Engineer: The target is RNA polymerase subunit sigma-54 from Thalassospira, possibly just one domain of it.

Target sequence: MKVPVQITYRDVDQSDALDERIRFKVQKLEETFDRMTSCHVVVERPQSSHAHGNRFAVHFGINVPGKEIMVKRDSADHAHEDVYIALKNSFQAARRQLKEYADKMRNH

Starting nanobody, numbered sequentially like the target: QVQLVESGGGLVQAGGSLRLSCAASGSNISRAGSGWYRQAPGKQRELVAAILGSGKLHYADSVKGRFTLSRDNAKNTVYLQMNSLKPEDTAVYYCNVYGDDDYWGQGTQVTVSS

Predicted structure:
Amino acid sequence: MKVPVQITYRDVDQSDALDERIRFKVQKLEETFDRMTSCHVVVERPQSSHAHGNRFAVHFGINVPGKEIMVKRDSADHAHEDVYIALKNSFQAARRQLKEYADKMRNH
Amino acid sequence: QVQLVESGGGLVQAGGSLRLSCAASGSNISRAGSGWYRQAPGKQRELVAAILGSGKLHYADSVKGRFTLSRDNAKNTVYLQMNSLKPEDTAVYYCNVYGDDDYWGQGTQVTVSS
Repeated sequence: MKVPVQITYRDVDQSDALDERIRFKVQKLEETFDRMTSCHVVVERPQSSHAHGNRFAVHFGINVPGKEIMVKRDSADHAHEDVYIALKNSFQAARRQLKEYADKMRNH
Repeated sequence: QVQLVESGGGLVQAGGSLRLSCAASGSNISRAGSGWYRQAPGKQRELVAAILGSGKLHYADSVKGRFTLSRDNAKNTVYLQMNSLKPEDTAVYYCNVYGDDDYWGQGTQVTVSS
């Protein structure tokens, strides 16, 4: 992996498996979008989950030359009981937004 | 389009064994992470065993020494050999394959009776 990746866990225990999954996904973004300079990923529990188990949200902050692209947060309906599904949903959104950014740069 | 077909679940007595299989189509698992997760009623989905994208094997502490993960790249299939099963292993077991995209199976029920 060529770009720095910072992962922040808020009210979520770090695990080696989750950490490696996140770094793998960032590497996939880097392989498909070569102008990325760094990435910050936040994994959090945005609300109490006592009645419904844990809900997780994952946020990607992606830096390109001169700019940070903040991937839109999953809504409460897109936060998920399973952190791996929350990560999947957020990664898909990040990849789509990066592709849109890259397309605009080429058309400018 | 990737499809995951899980098999091998069922009802077994404590101390017994099951072998789960997950056959993937539409994706080459040799270049992806793959493994098994489980979810018991009222609990969060947890990692059981995985081959990470790096090739590193990882097992949950609760299954070490009892479960063995393997992958047959020629058959595009990942297996979970589950030995010395306990009632607390009762859960829906989900296959996961991840690479450019993440794919999850529909789940197979494993029930361990005392």

Analyst: All structures and binding changes here are computational predictions, not measurements.

Engineer: What does the first trial, S34→T + L52→F in the binder's CDR1 and CDR2, do?

Analyst: The predicted effect is positive, and the pair becomes the current lead. L52 rests against target E20, while the larger phenylalanine also covers A17, and binder H58 now meets target D16. Position 34 has no consistent contact either way. The ring plausibly covers more helix surface, though its contribution isn't isolated.

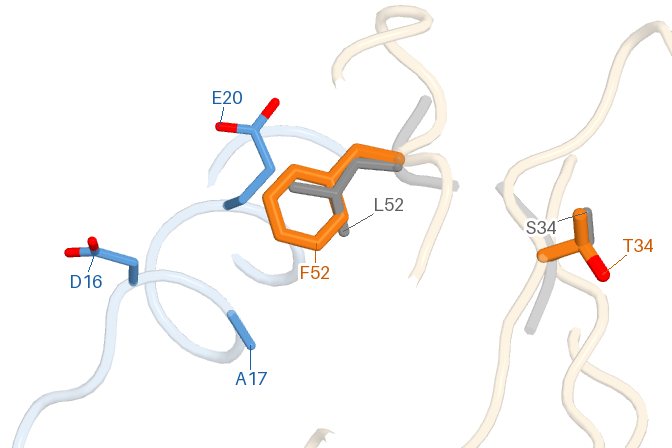
L52→F and S34→T with target D16, A17 and E20, showing old side chains in gray, new ones in orange and target residues in blue. Throughout, dashed lines are the polar contacts of just the one model drawn; the description keeps to bonds found in a majority of the models.

Engineer: And S54→K + N96→W?

Analyst: Predicted binding is much weaker. S54 only grazes target E20, but N96, in CDR3, hydrogen-bonds to target R21. Tryptophan is bulkier and lacks the amide oxygen that can accept that bond. The variant has no reliable placement, so this explanation is an inference.

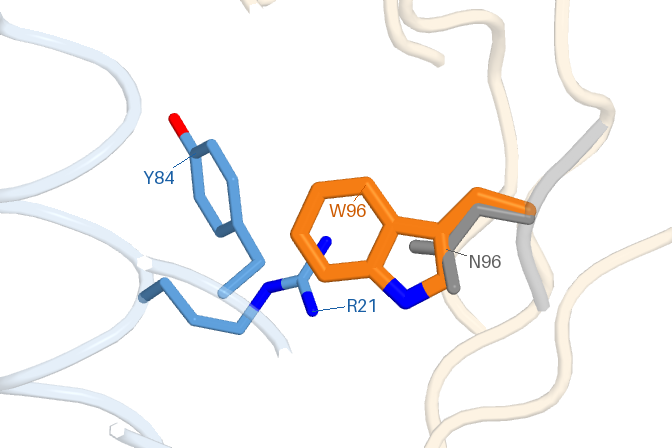
N96→W laid onto the earlier design's pose, with target R21 and Y84.

Engineer: What about Y98→F + D102→S, both in CDR3?

Analyst: It comes out far behind in the prediction, with no dependable pose. Y98 lies against target R21 and F24, and phenylalanine drops only its hydroxyl. Serine removes the charge D102 uses for salt bridges with target R21 and K25, which looks the likelier cost.

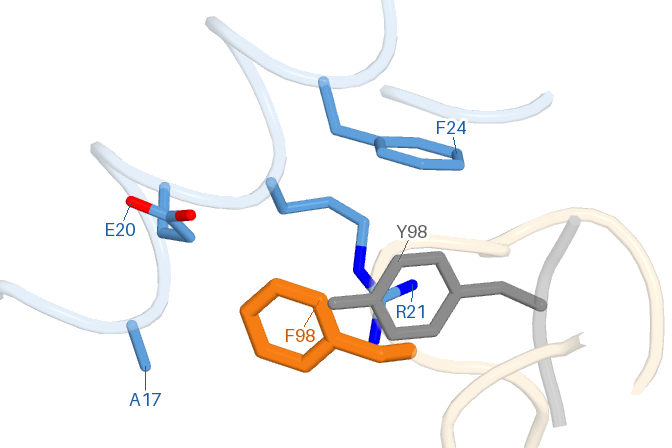
Y98→F overlaid on the earlier design's pose, with target E20, R21 and F24.

Engineer: How does N96→D + D101→P fare?

Analyst: It is predicted to be very harmful, and the binding geometry becomes uncertain. Aspartate could in principle suit target R21, N96's partner. Proline, however, gives up D101's salt bridge with target R95 and constrains the loop backbone. Either edit could be responsible.

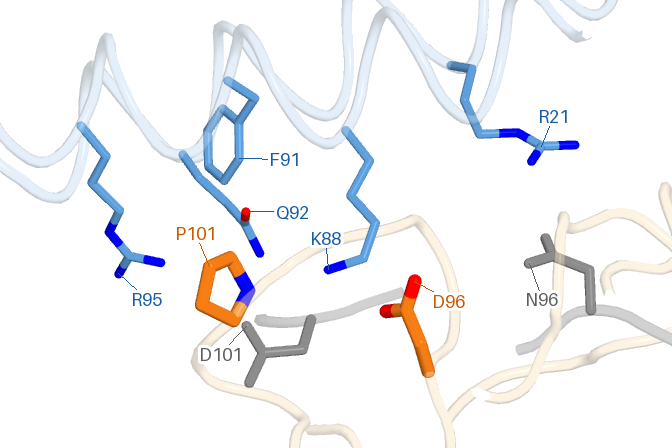
D101→P and N96→D with target R21, Q92 and R95.

Engineer: Next is Y98→Q + D100→A.

Analyst: Predicted binding is weaker. Glutamine still lies against target R21 and F24. Alanine keeps the backbone hydrogen bond to target R95 but loses D100's salt bridge with K28. Elsewhere, binder K56 pairs with target E20 and binder W104 meets target R21, while H58 leaves target D16. The gains apparently don't offset the losses.

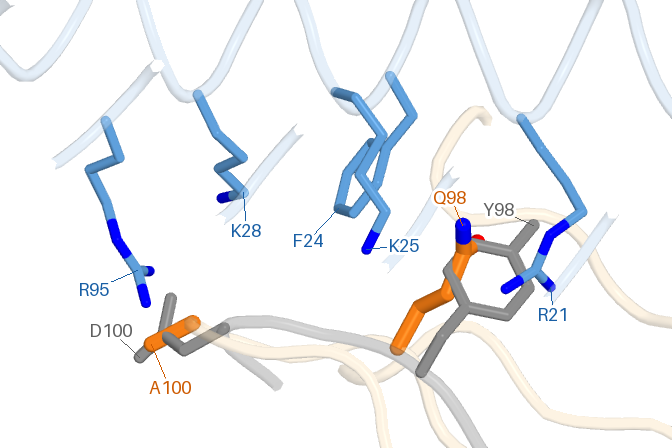
Y98→Q and D100→A with target R21, F24, K28 and R95.

Engineer: What happens with F52→R + D100→E?

Analyst: The predicted effect is strongly negative, leaving no trustworthy pose. Arginine replaces the ring over target A17 and E20 with a flexible, charged chain. Glutamate keeps D100's charge but lengthens its reach, which might fit target K28 poorly.

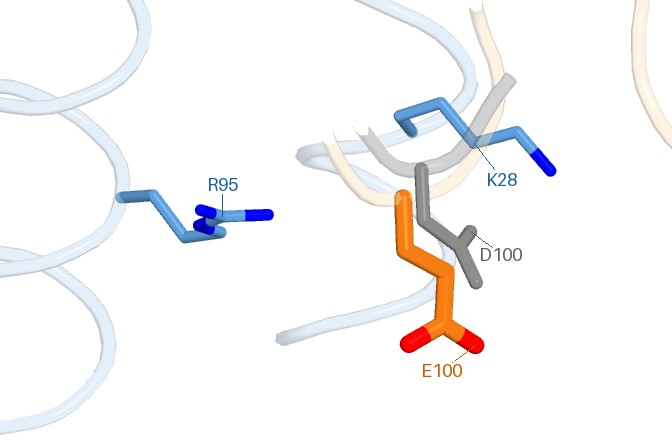
D100→E with target K28 and R95.

Engineer: And Y98→W + G99→V?

Analyst: That pair falls far behind in the prediction and cannot be placed confidently. Tryptophan enlarges the ring against target R21 and F24. G99 only skims target F24, K25 and K28, but valine could crowd them or restrict a turn that glycine allows.

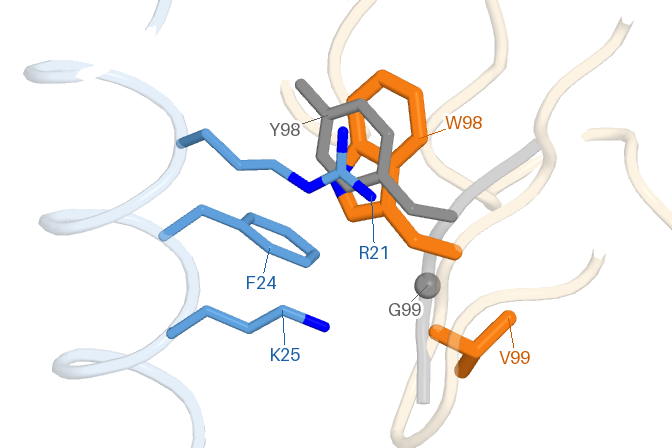
Y98→W and G99→V with target R21, F24 and K25.

Engineer: What does H58→N + Y98→V give?

Analyst: Much weaker predicted binding. Position 58, in CDR2, moves from target D16 to A17. Valine touches target F24 and K25 but no longer R21. Binder F52 shifts from target A17 to F24, and binder D100 trades its salt bridge with target K28 for one with R95. This suggests the binder settles into a less favorable position.

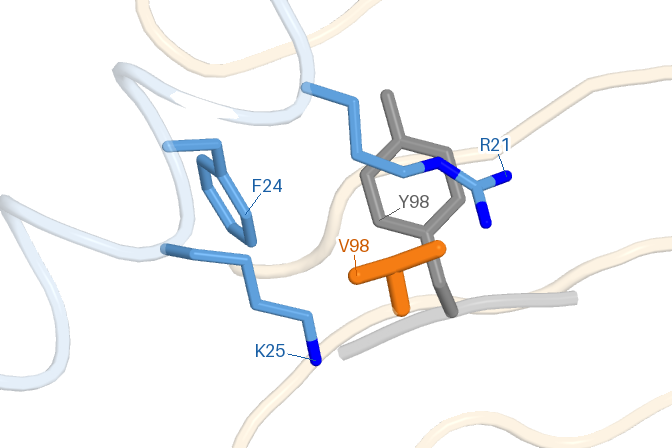
Y98→V with target R21, F24 and K25.

Engineer: How about F52→W + S54→K?

Analyst: These CDR2 edits are predicted to be very harmful, with no credible pose. Tryptophan may be too large for F52's place on target A17 and E20. Lysine could seemingly pair with E20, yet both trials containing it fare badly, each alongside another edit.

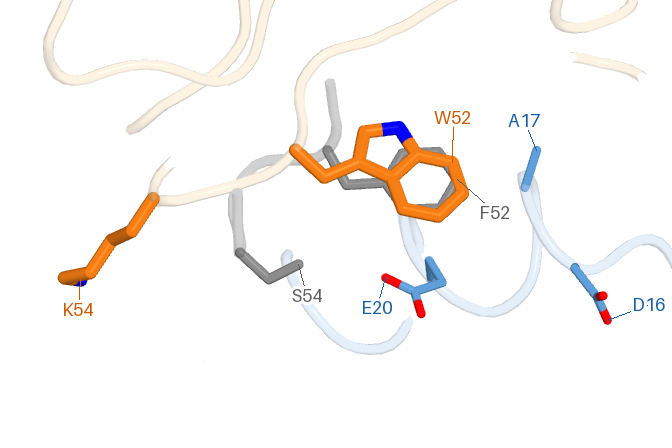
F52→W and S54→K with target D16, A17 and E20.

Engineer: And F52→I + N96→A?

Analyst: The prediction puts it far behind, without a settled placement. Isoleucine stays hydrophobic but lacks the flat face lying on target A17 and E20. Alanine cannot make N96's side-chain hydrogen bond to target R21. Both losses may matter.

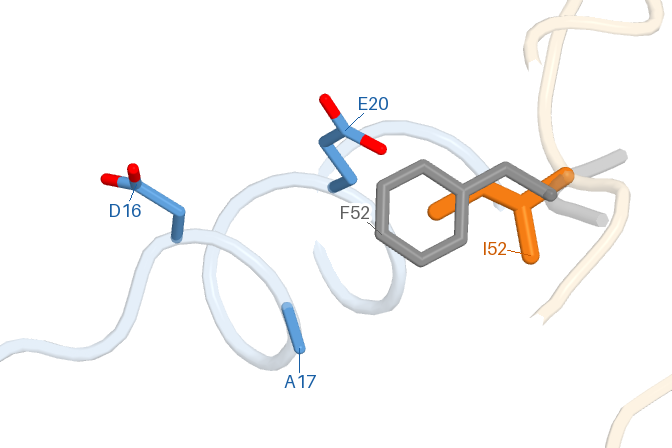
F52→I with target D16, A17 and E20.

Engineer: What comes of S54→V + D102→T?

Analyst: A strongly negative predicted effect, and an unreliable pose. Valine removes a hydroxyl near target E20. Threonine is close to aspartate in size but neutral, so it cannot replace D102's salt bridges with target R21 and K25.

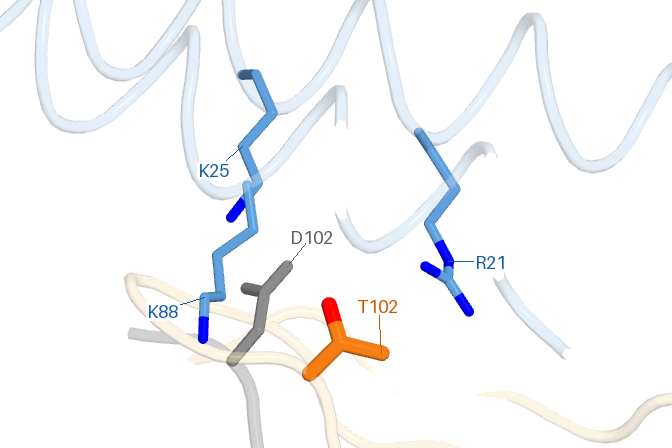
D102→T with target R21, K25 and K88.

Engineer: What about F52→E + D101→E?

Analyst: Predicted binding is far weaker, with no convincing pose. Glutamate at 52 would sit near target E20, where like charges may repel. At 101 it retains the charge that pairs with target R95, though the extra length could disturb the fit.

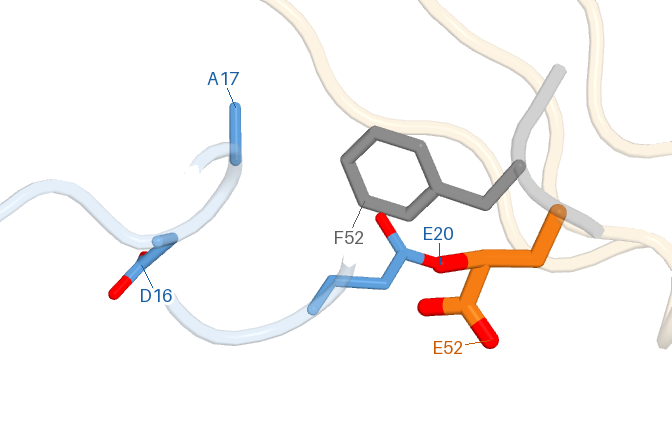
F52→E with target D16, A17 and E20.

Engineer: And S54→H + D102→W?

Analyst: The pair is predicted to be highly harmful, and its placement is unresolved. Histidine adds bulk beside target E20. Tryptophan puts a large neutral ring where D102 nestles among target R21, K25 and K88, probably costing both fit and charge pairing.

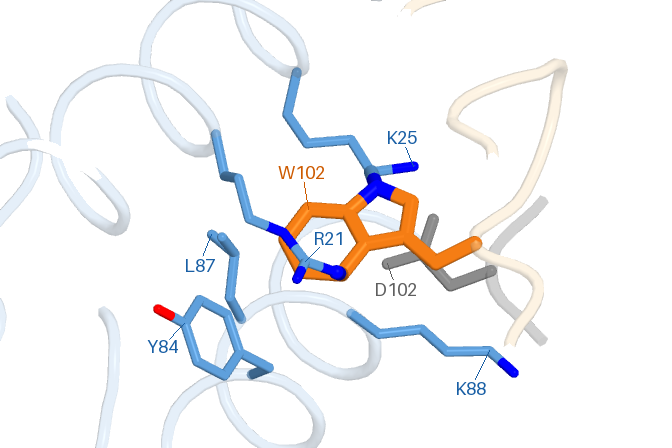
D102→W with target R21, K25, Y84 and K88.

Engineer: How does F52→M + D102→Y do?

Analyst: It lands far behind in the prediction, again lacking a dependable pose. Methionine swaps the rigid ring on target A17 and E20 for a flexible chain. Tyrosine removes the charge facing target R21 and K25. Every neutral replacement at 102 fares badly, which hints that the acid matters, although none comes alone.

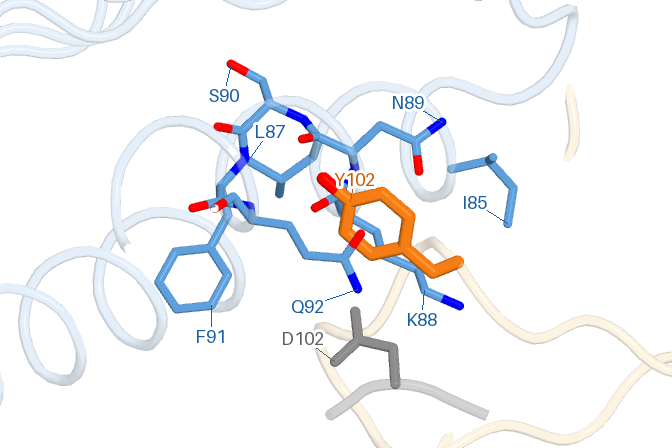
D102→Y laid onto the earlier design's pose, with target I85, K88 and Q92.

Engineer: What does R31→E + Y98→D do?

Analyst: Predicted binding is much stronger, and this becomes the current lead. D98 exchanges tyrosine's contacts with target R21 and F24 for a salt bridge with K25. In CDR1, binder R31 has no consistent partner, and its replacement only brushes target F24.

Elsewhere, binder F52 reaches target R21, K56 forms a salt bridge with target E20, and D101 hydrogen-bonds to target Q92, while H58 leaves target D16. Both edits make the binder more negative, which plausibly suits this arginine- and lysine-rich surface, so neither gets sole credit.

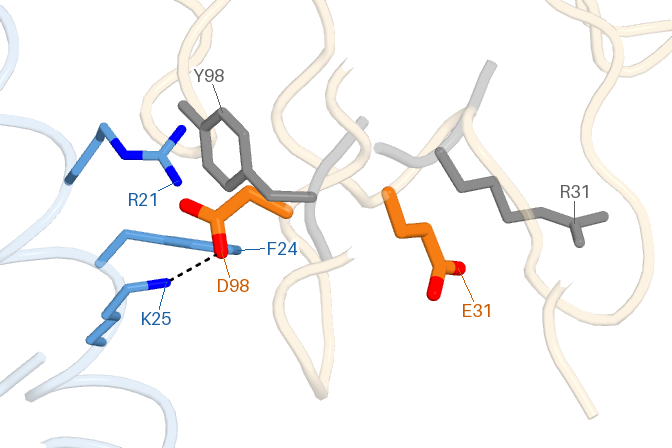
Y98→D and R31→E with target R21, F24 and K25.

Engineer: And G53→L + D98→F?

Analyst: The predicted effect is sharply negative, with no reliable pose. Phenylalanine gives up D98's salt bridge with target K25. G53, in CDR2, barely reaches target F24, but leucine may crowd that spot or strain the loop.

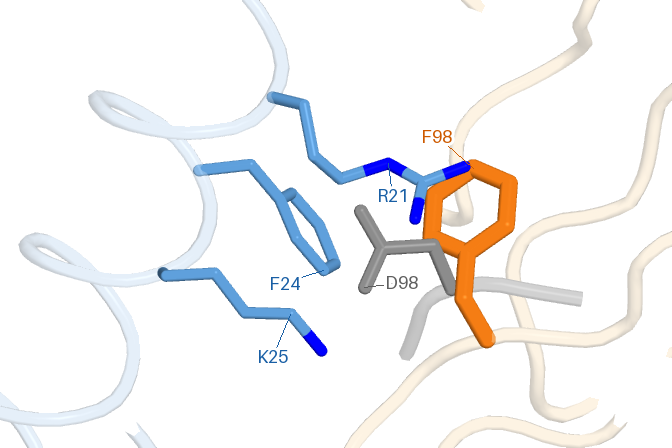
D98→F with target R21, F24 and K25.

Engineer: Which design is best overall?

Analyst: The one carrying R31→E + S34→T + L52→F + Y98→D. It comes out far ahead of the start in the prediction, with a confidently modelled interface.

Final sequence: QVQLVESGGGLVQAGGSLRLSCAASGSNISEAGTGWYRQAPGKQRELVAAIFGSGKLHYADSVKGRFTLSRDNAKNTVYLQMNSLKPEDTAVYYCNVDGDDDYWGQGTQVTVSS

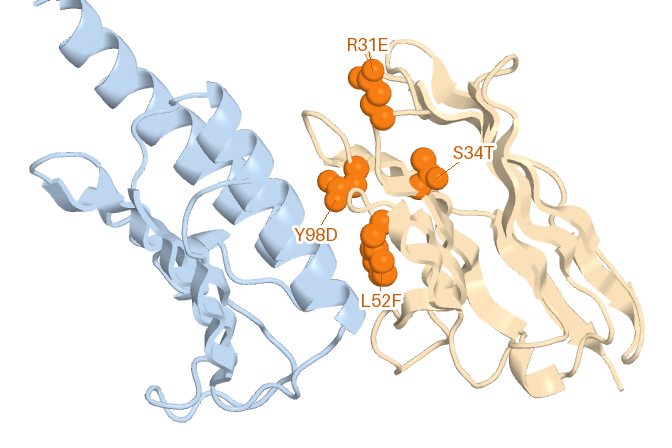
The whole final complex, with the target pale blue, the binder pale orange and side chains that differ from the start as orange spheres.

Engineer: So what does this target want from a binder?

Analyst: The predictions favor an acidic CDR3 against its basic helices. Binder D98 pairs with target K25, D100 with K28, D101 with R95, and D102 with R21 and K25. The backbones of D100 and D102 also hydrogen-bond to target R95 and K88, respectively. Charge placement may matter, since D100 also sits near the like-charged target E31.

In CDR2, they favor phenylalanine at 52 over target A17, E20 and R21, with a small polar S54 and a positive K56 engaging target E20. Binder N96 and Y37 supply hydrogen bonds to target R21. The unedited framework contributes more: Y37, R45 and W104 lie against target Y84, R45 pairs with target D82, Q44 meets target F56, and L47 meets target A17.

The predictions argue against neutralizing or lengthening the CDR3 aspartates, replacing N96 or F52, and adding bulk at 53, 54 or 99. Because every edit comes paired with another, these preferences remain inferences.